The nanobody covered a stretch of β-strands, a neighbouring helix and nearby loops on a META domain-containing protein from Myroides. This surface mixed aromatic and aliphatic side chains with acidic ones. All structures and binding outcomes described here were computed, and none was measured.

Target sequence: MILALTVSLFPSCGMEQPKDKSSKDNTSKQMDLLNKHDLEGTFFKAVAQDSLQVVAISKKGIVYSSSKPNQKIIFPFVEPLIEGESRVYKSSTKHEEIEIVIYEDETARDFFDGRFDHSVAVSLTKKQEMKDEIIDFACFGHYLYDNSLSGNWVFQSYEGKRVEELGINQIPLICIDINTRSFSGSGGNHMIYGDIRCEGDSIYFKIILSPEYVTDMYQREKELLAVLDSCDRYEIKGEYLVLFEGMTQKLTFVRDAYSL

Starting nanobody, numbered sequentially along the chain: QVQLVESGGGLVQPGGSLRLSCAASGFTVSTAIMAWFRQAPGKEREGVSWLSASGDTATYVDSVKDRFTISRHNANNTVYLQMNMLKPEDTAIYYCAAAFVRRDGDTPIPRIYWGQGTQVTVSS

Predicted starting complex, target first:
Amino acid sequence: MILALTVSLFPSCGMEQPKDKSSKDNTSKQMDLLNKHDLEGTFFKAVAQDSLQVVAISKKGIVYSSSKPNQKIIFPFVEPLIEGESRVYKSSTKHEEIEIVIYEDETARDFFDGRFDHSVAVSLTKKQEMKDEIIDFACFGHYLYDNSLSGNWVFQSYEGKRVEELGINQIPLICIDINTRSFSGSGGNHMIYGDIRCEGDSIYFKIILSPEYVTDMYQREKELLAVLDSCDRYEIKGEYLVLFEGMTQKLTFVRDAYSL
Amino acid sequence: QVQLVESGGGLVQPGGSLRLSCAASGFTVSTAIMAWFRQAPGKEREGVSWLSASGDTATYVDSVKDRFTISRHNANNTVYLQMNMLKPEDTAIYYCAAAFVRRDGDTPIPRIYWGQGTQVTVSS
Repeated sequence: MILALTVSLFPSCGMEQPKDKSSKDNTSKQMDLLNKHDLEGTFFKAVAQDSLQVVAISKKGIVYSSSKPNQKIIFPFVEPLIEGESRVYKSSTKHEEIEIVIYEDETARDFFDGRFDHSVAVSLTKKQEMKDEIIDFACFGHYLYDNSLSGNWVFQSYEGKRVEELGINQIPLICIDINTRSFSGSGGNHMIYGDIRCEGDSIYFKIILSPEYVTDMYQREKELLAVLDSCDRYEIKGEYLVLFEGMTQKLTFVRDAYSL
Repeated sequence: QVQLVESGGGLVQPGGSLRLSCAASGFTVSTAIMAWFRQAPGKEREGVSWLSASGDTATYVDSVKDRFTISRHNANNTVYLQMNMLKPEDTAIYYCAAAFVRRDGDTPIPRIYWGQGTQVTVSS
């Protein structure tokens, strides 16, 4: 309980997104016009200004939309290939192929007034009898994160073992701020912080520890944090955050009643 | 080798006009989203205008709408920004930028290129 108060001293835990009034440009209006066709659970969108072309990625499919000509092509979802600093989605239908290459690119923010933070290359191939038609275009995009992830999360259990069974003197707590893709908190006896990456129901915690804290950490705390680092999927069920490694439920957290 | 070279900046009185040019080499402007940005002293760089690769769609930030016009001339691979009814608030370094796909073998790669900038000063 005292540890929860200590974590509340960290900046930016639970919150409102800053409103960016500069984002009222024509690009924002183009995105609004096309959003009505998104599949449930869309976690990445990219927009090319020309012809209102939009690419939207969800676990239910990869959607290419265009307003000139008016068309929508739904490709099967595929897991991305990680190639250095890029994520590559390659999918196909009977008649079309799509390749989407996504880079985190800080200069993209300059391009669209901070709204997008990824540069994207899209290659659309339409298979034809005489010659395939290949259309390449650049666009800019961003991940659509699950706002329900934000808040204070109190550790409850690891694979049926409650926190009391792990020999941890203070209950671990993490505060997630999905808008900054960051977290902070305590692994029990030491403060932790780091970054979060999400794609649909996939999640990855990059835990950052100071050298001082690593040298003083109890073995059980280290084991718990190694499990957190290995988790790659999440579900939110009411007040519970459940973390998985593949199909195996690993960690359960409960939302802190004192969080905003 | 991709290069963007801006020109046409200078000192102008309020209410005056300037035409900025961005000469591109190493790629074809009609394959790219072409854009103008500006950075005033002590401020972050901000977008001003964007032209789609097709050339059919031009977009402007509200503060310059109806005063600035983006255009291009494909034969000389050049993009322009016509700036009319200039205000002291338009004082900035203006940058040309291009976003397009380059291929590395069969792999499409997104690239953003920036020019060096040209100074526009609106002052009496």

At the start, the binder's framework and loops surrounded the target's helical F111, CDR2 reached the target's Q49 and D50, and CDR3 lay across the strands.

The first design, I33L/A98R, was predicted to weaken binding greatly. In CDR1, I33 had rested against the target's F111 and F140, while A98 in CDR3 only grazed F111. No reliable pose emerged. A reshaped side chain or a bulky charge may have disturbed this aromatic patch, but the mutations were not separated.

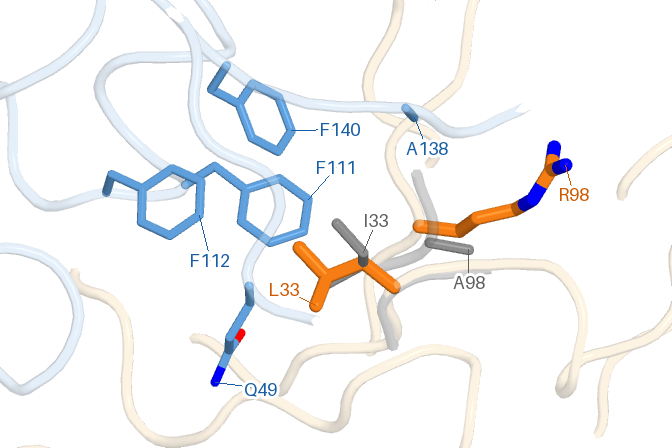
I33L/A98R laid onto the earlier pose near target F111 and F140, with old side chains gray, new ones orange and target residues blue. In every panel, a dashed line is a polar contact in that particular model; the discussion ignores those that don't recur across predictions.

A99P, in CDR3, came out behind in the prediction. Proline kept alanine's contacts with the target's F111 and F140, but the pose shifted. Despite some new packing elsewhere, the binder's W50 lost its hydrogen bond to the F111 backbone. Proline restricts the main chain, which this version of the loop may have accommodated poorly.

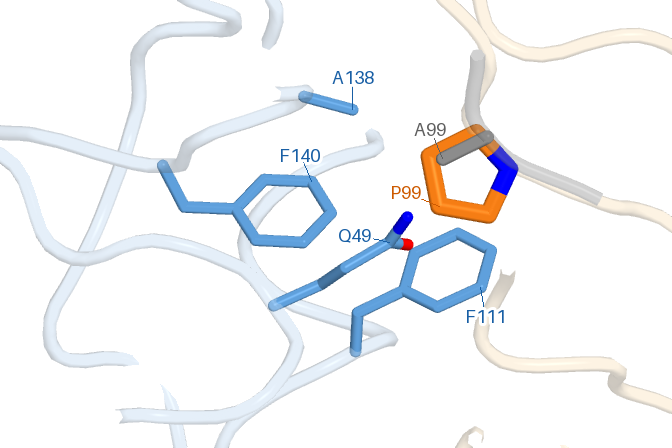
A99P beside target Q49, F111 and F140.

M34S/F100G was predicted to strengthen binding and became the best design so far. Position 34 in CDR1 made no lasting target contact, and position 100 in CDR3 only brushed the target's A138, before and after. The binder's I33 gained contact with the target's Q49, and W50 moved its backbone hydrogen bond from target F111 to D110. The benefit seemed indirect, perhaps a resettling of the loops, and this design could not credit either mutation alone.

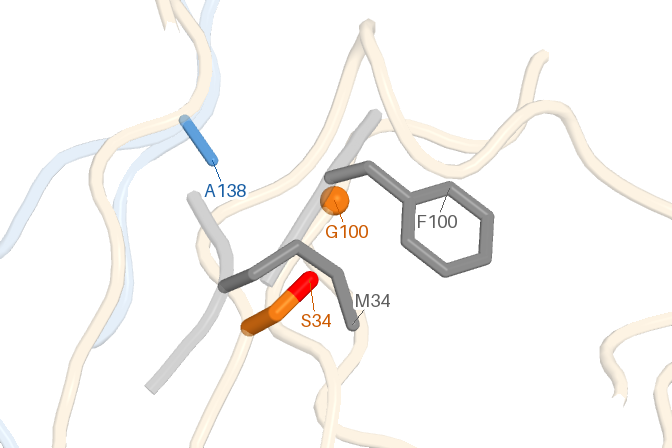
M34S/F100G, with target A138.

With P108R, the design fell far behind in the prediction. This CDR3 proline had lain against the target's E99, V101 and S123. Arginine might have paired with the glutamate, yet no dependable pose was found, suggesting that the compact ring and its hold on loop shape mattered more.

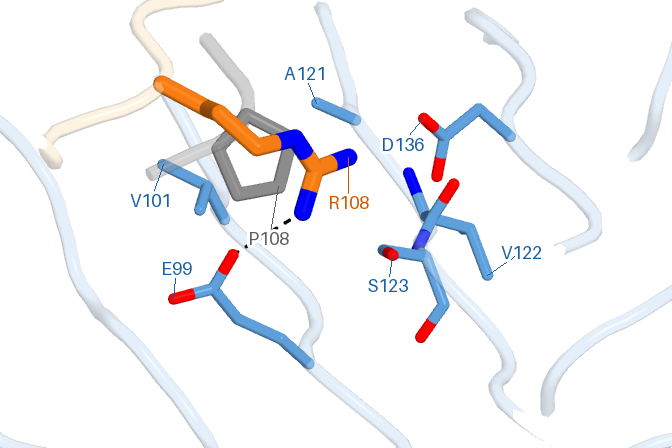
P108R near target E99, V101 and S123.

T107I/I112L was predicted to weaken binding sharply. In CDR3, T107 had skimmed the target's E99 and V101, and I112 had sat against the target's helical T107 and F111. The variant could not be placed with confidence. Leucine branches differently from isoleucine and may have fitted the helix poorly, though either mutation could have been responsible.

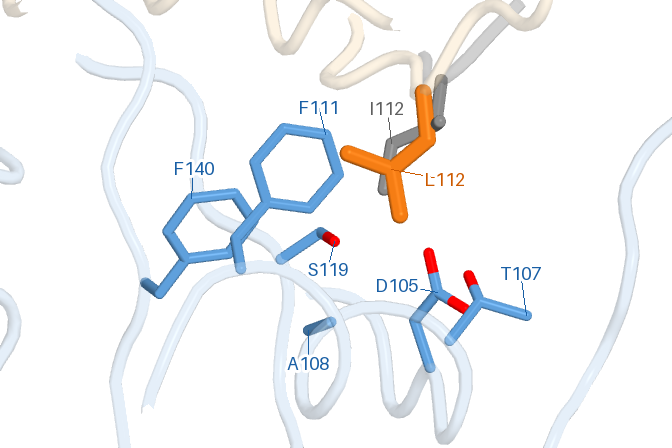
I112L near target T107 and F111.

W50Q/A99S came out far behind in the prediction. The CDR2 tryptophan had covered the target's F111 and hydrogen-bonded to the D110 backbone, while A99 touched target F111 and F140. The binder now adopted a different pose, with both new residues against target M191 and Q50 also against target H190. Placing polar groups around F111 plausibly cost it the original site.

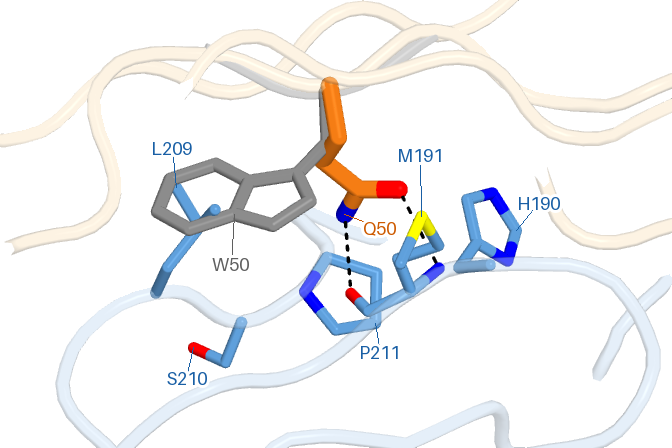
W50Q near target H190 and M191, with the old binder laid onto the new pose.

A97I, at the base of CDR3, was predicted to weaken binding. Isoleucine reached the target's F111 more fully than alanine had, but the binder's framework F37 lost its contact with that ring. The larger side chain apparently displaced a useful neighbour.

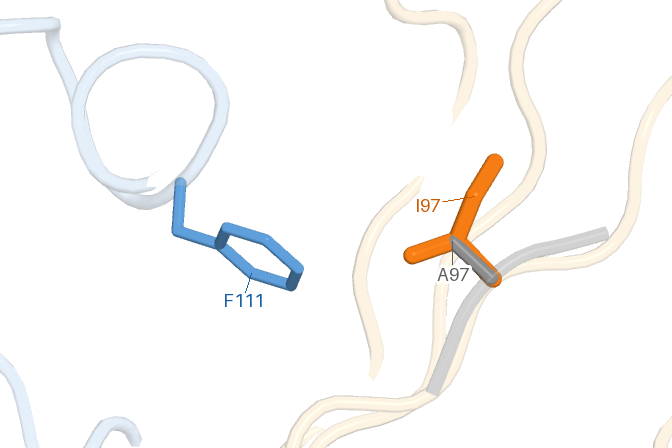
A97I beside target F111.

The prediction put R103I far behind. This CDR3 arginine had formed a salt bridge with the target's D136 and a hydrogen bond with its S123. Isoleucine could supply neither, which probably explained the lack of a credible pose.

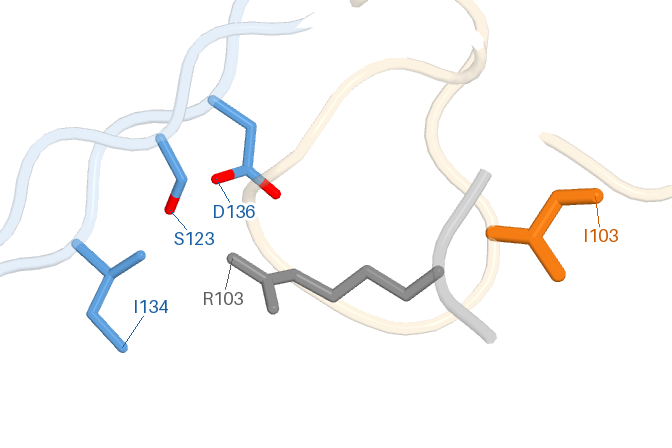
R103I laid onto the earlier pose near target S123 and D136.

For S54I/D106Y, the predicted weakening of binding was large. S54 in CDR2 had hydrogen-bonded to the target's D50, and D106 in CDR3 lay just within reach of the target's E99. No trustworthy pose remained. Both mutations put bulkier, more hydrophobic groups near acidic residues, and their effects could not be told apart.

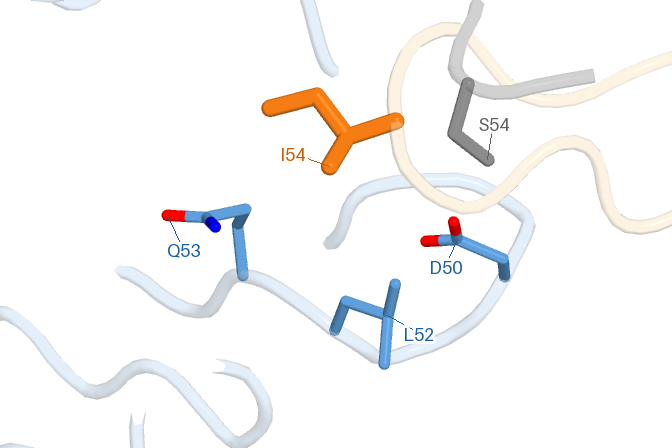
S54I near target D50, L52 and Q53.

A99Y/P110N also came out far behind in the prediction, with no convincing pose. The binder's A99 had fitted against target F111 and F140, and P110 in CDR3 had nestled among target V101, Y103, S119, V120 and A121. Tyrosine may have crowded the first site, or asparagine may have been too polar and flexible for the second.

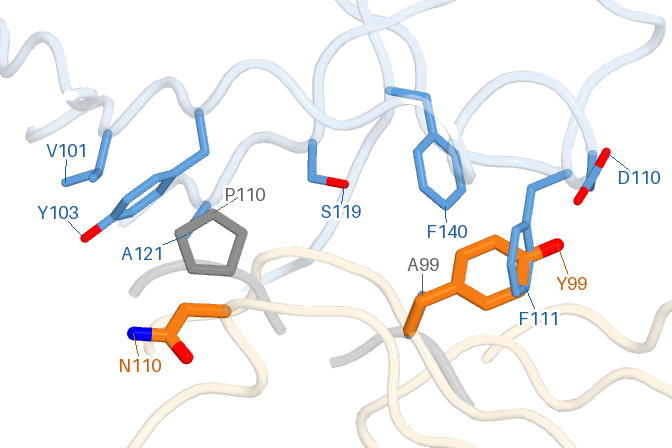
A99Y/P110N laid onto the earlier pose near target Y103, F111, A121 and F140.

R103E was predicted to weaken binding severely, leaving the pose unresolved. It replaced the binder's partner for target S123 and D136 with a negative charge that would repel the aspartate. Since neutral isoleucine had also fared badly, losing arginine's interactions was the likely common cause.

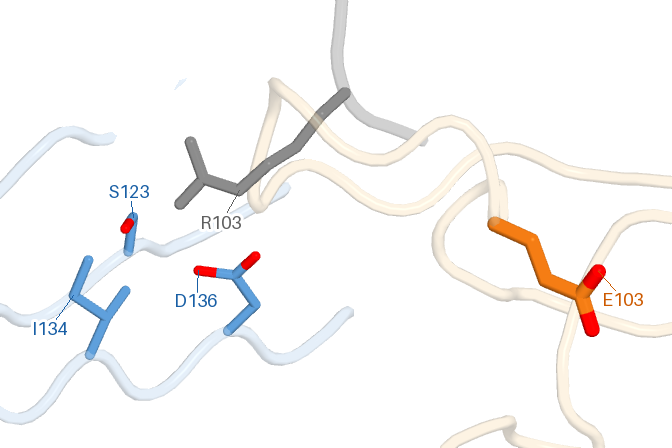
R103E laid onto the earlier pose near target S123 and D136.

P110S came out behind in the prediction. In a shifted pose, serine retained the target's V120 and A121 but lost its V101, Y103 and S119, and the binder's I109 also left Y103. Proline's ring seemed both to fill this hollow and to position its neighbour.

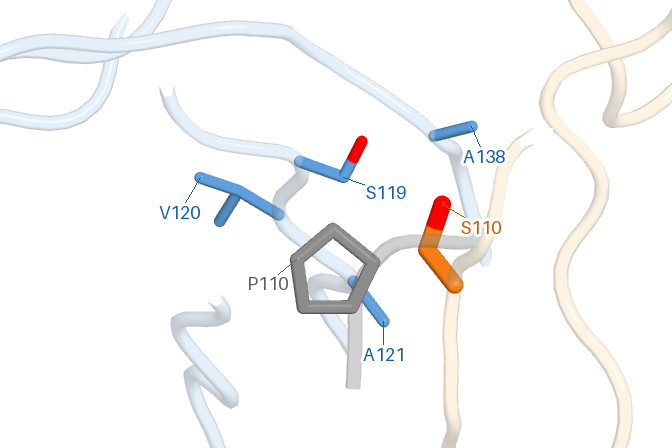
P110S near target S119, V120 and A121, with the old binder laid onto the new pose.

T107K was predicted to strengthen binding and was carried forward with M34S/F100G. Where the binder's threonine had scarcely reached the strands, lysine formed a salt bridge with the target's E83, hydrogen-bonded to its S86 and lay against its V101. A long hydrocarbon stem with a charged tip appeared well matched to this partly hydrophobic, partly acidic surface.

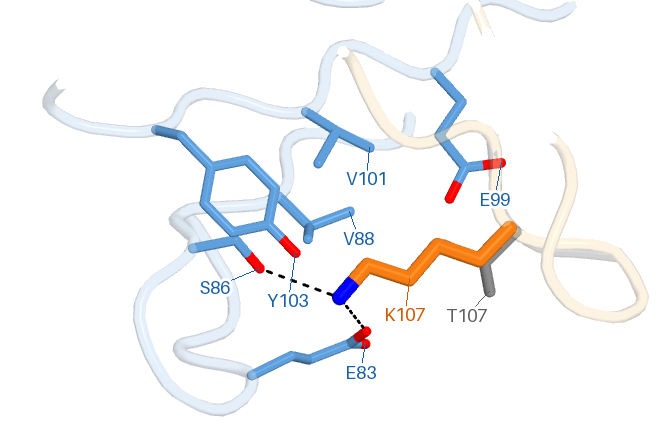
T107K near target E83, S86 and V101.

V29L left predicted binding essentially unchanged and was not kept. Neither residue at this CDR1 position made persistent contact with the target.

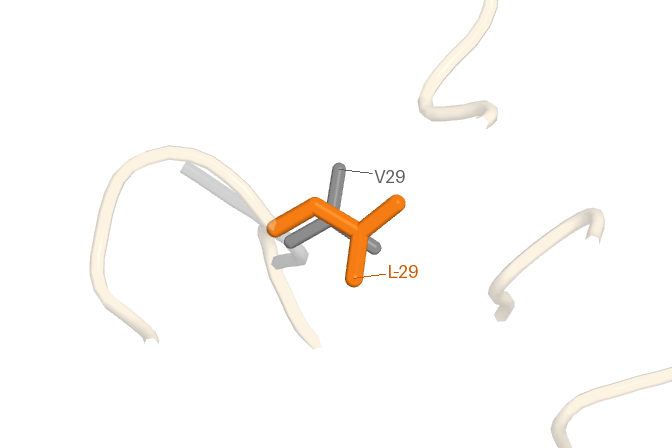
V29L, with no target residue close enough to be drawn.

A99P, now added to M34S/F100G/T107K, came out ahead in the prediction and became the best design so far. Proline kept the target's F111 and F140 while gaining packing and a backbone hydrogen bond with its Q49. The binder's I33 also formed a backbone hydrogen bond to Q49 and reached target F112. In CDR2, A53 took over contact with target D50 from S52 and S54. The mutation had been unfavourable earlier, so its value depended on context; the adjacent glycine may have let the loop accommodate it.

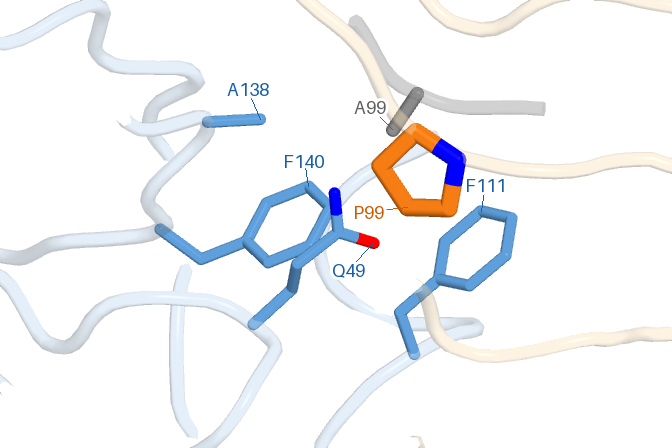
A99P beside target Q49, F111 and F140.

The reversion G100F was predicted to weaken binding. Like glycine, phenylalanine only grazed the target's A138, but the binder lost contacts elsewhere: I33 with target F112, A53 with target D50, and W50's hydrogen bond to the target's D110 backbone. This isolated a benefit of glycine in this background, probably through loop conformation.

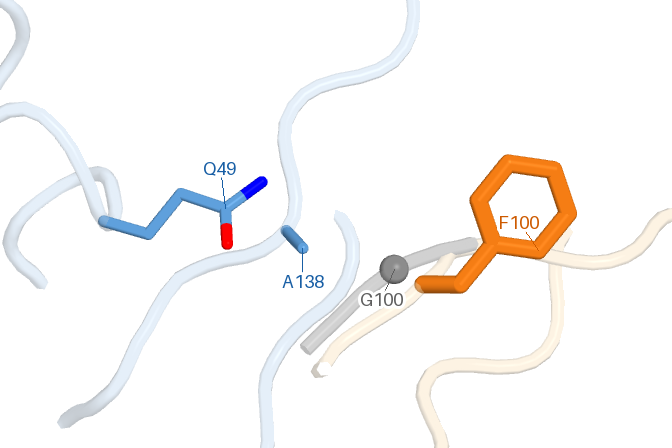
G100F near target Q49 and A138.

V101T came out far behind in the prediction. The CDR3 valine had contacted the target's A121, D136, F137 and A138, whereas threonine kept only A138. The pose shifted, and new contacts elsewhere came with the loss of the binder's I33 from target Q49 and F37 from target D110. Threonine resembles valine in shape, so its hydroxyl was probably ill suited to this enclosed spot.

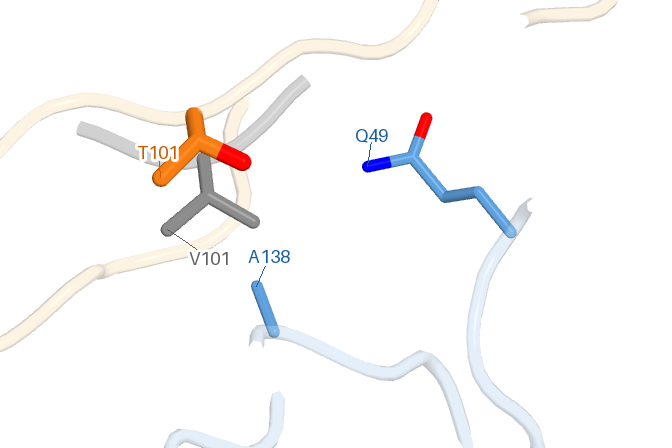
V101T near target Q49 and A138, with the old binder laid onto the new pose.

The best design overall carried M34S/A99P/F100G/T107K. It was predicted to bind far more strongly than the starting nanobody, with a confidently modelled interface.

Final sequence: QVQLVESGGGLVQPGGSLRLSCAASGFTVSTAISAWFRQAPGKEREGVSWLSASGDTATYVDSVKDRFTISRHNANNTVYLQMNMLKPEDTAIYYCAAPGVRRDGDKPIPRIYWGQGTQVTVSS

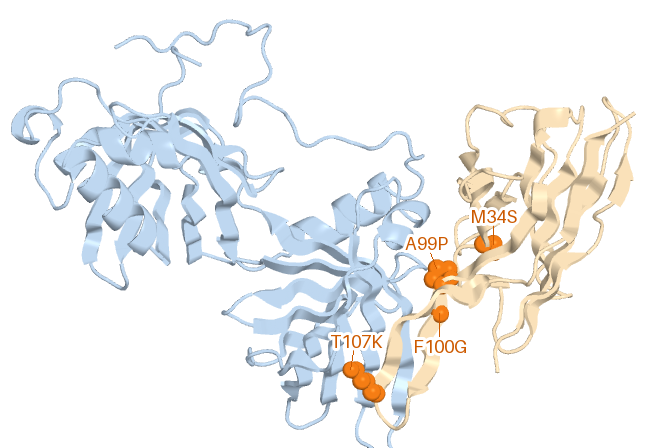
The final complex, with the target pale blue, the binder pale orange and side chains that differ from the start as orange spheres.

The predictions favoured a binder that enclosed the target's helix around D110 and F111 with hydrophobic residues, including A35, F37, W50 and I112, while keeping position 97 small. Across the strands, they favoured nonpolar V101 and prolines at 108 and 110 in CDR3, together with R103 for the target's D136 and K107 for its E83. The binder's I33 and P99 engaged the target's Q49, although P99 helped only in the later background, which included G100. They disfavoured extra bulk beside the target's F111, polar replacements at the binder's V101 or P110, and removal of its P108 or R103.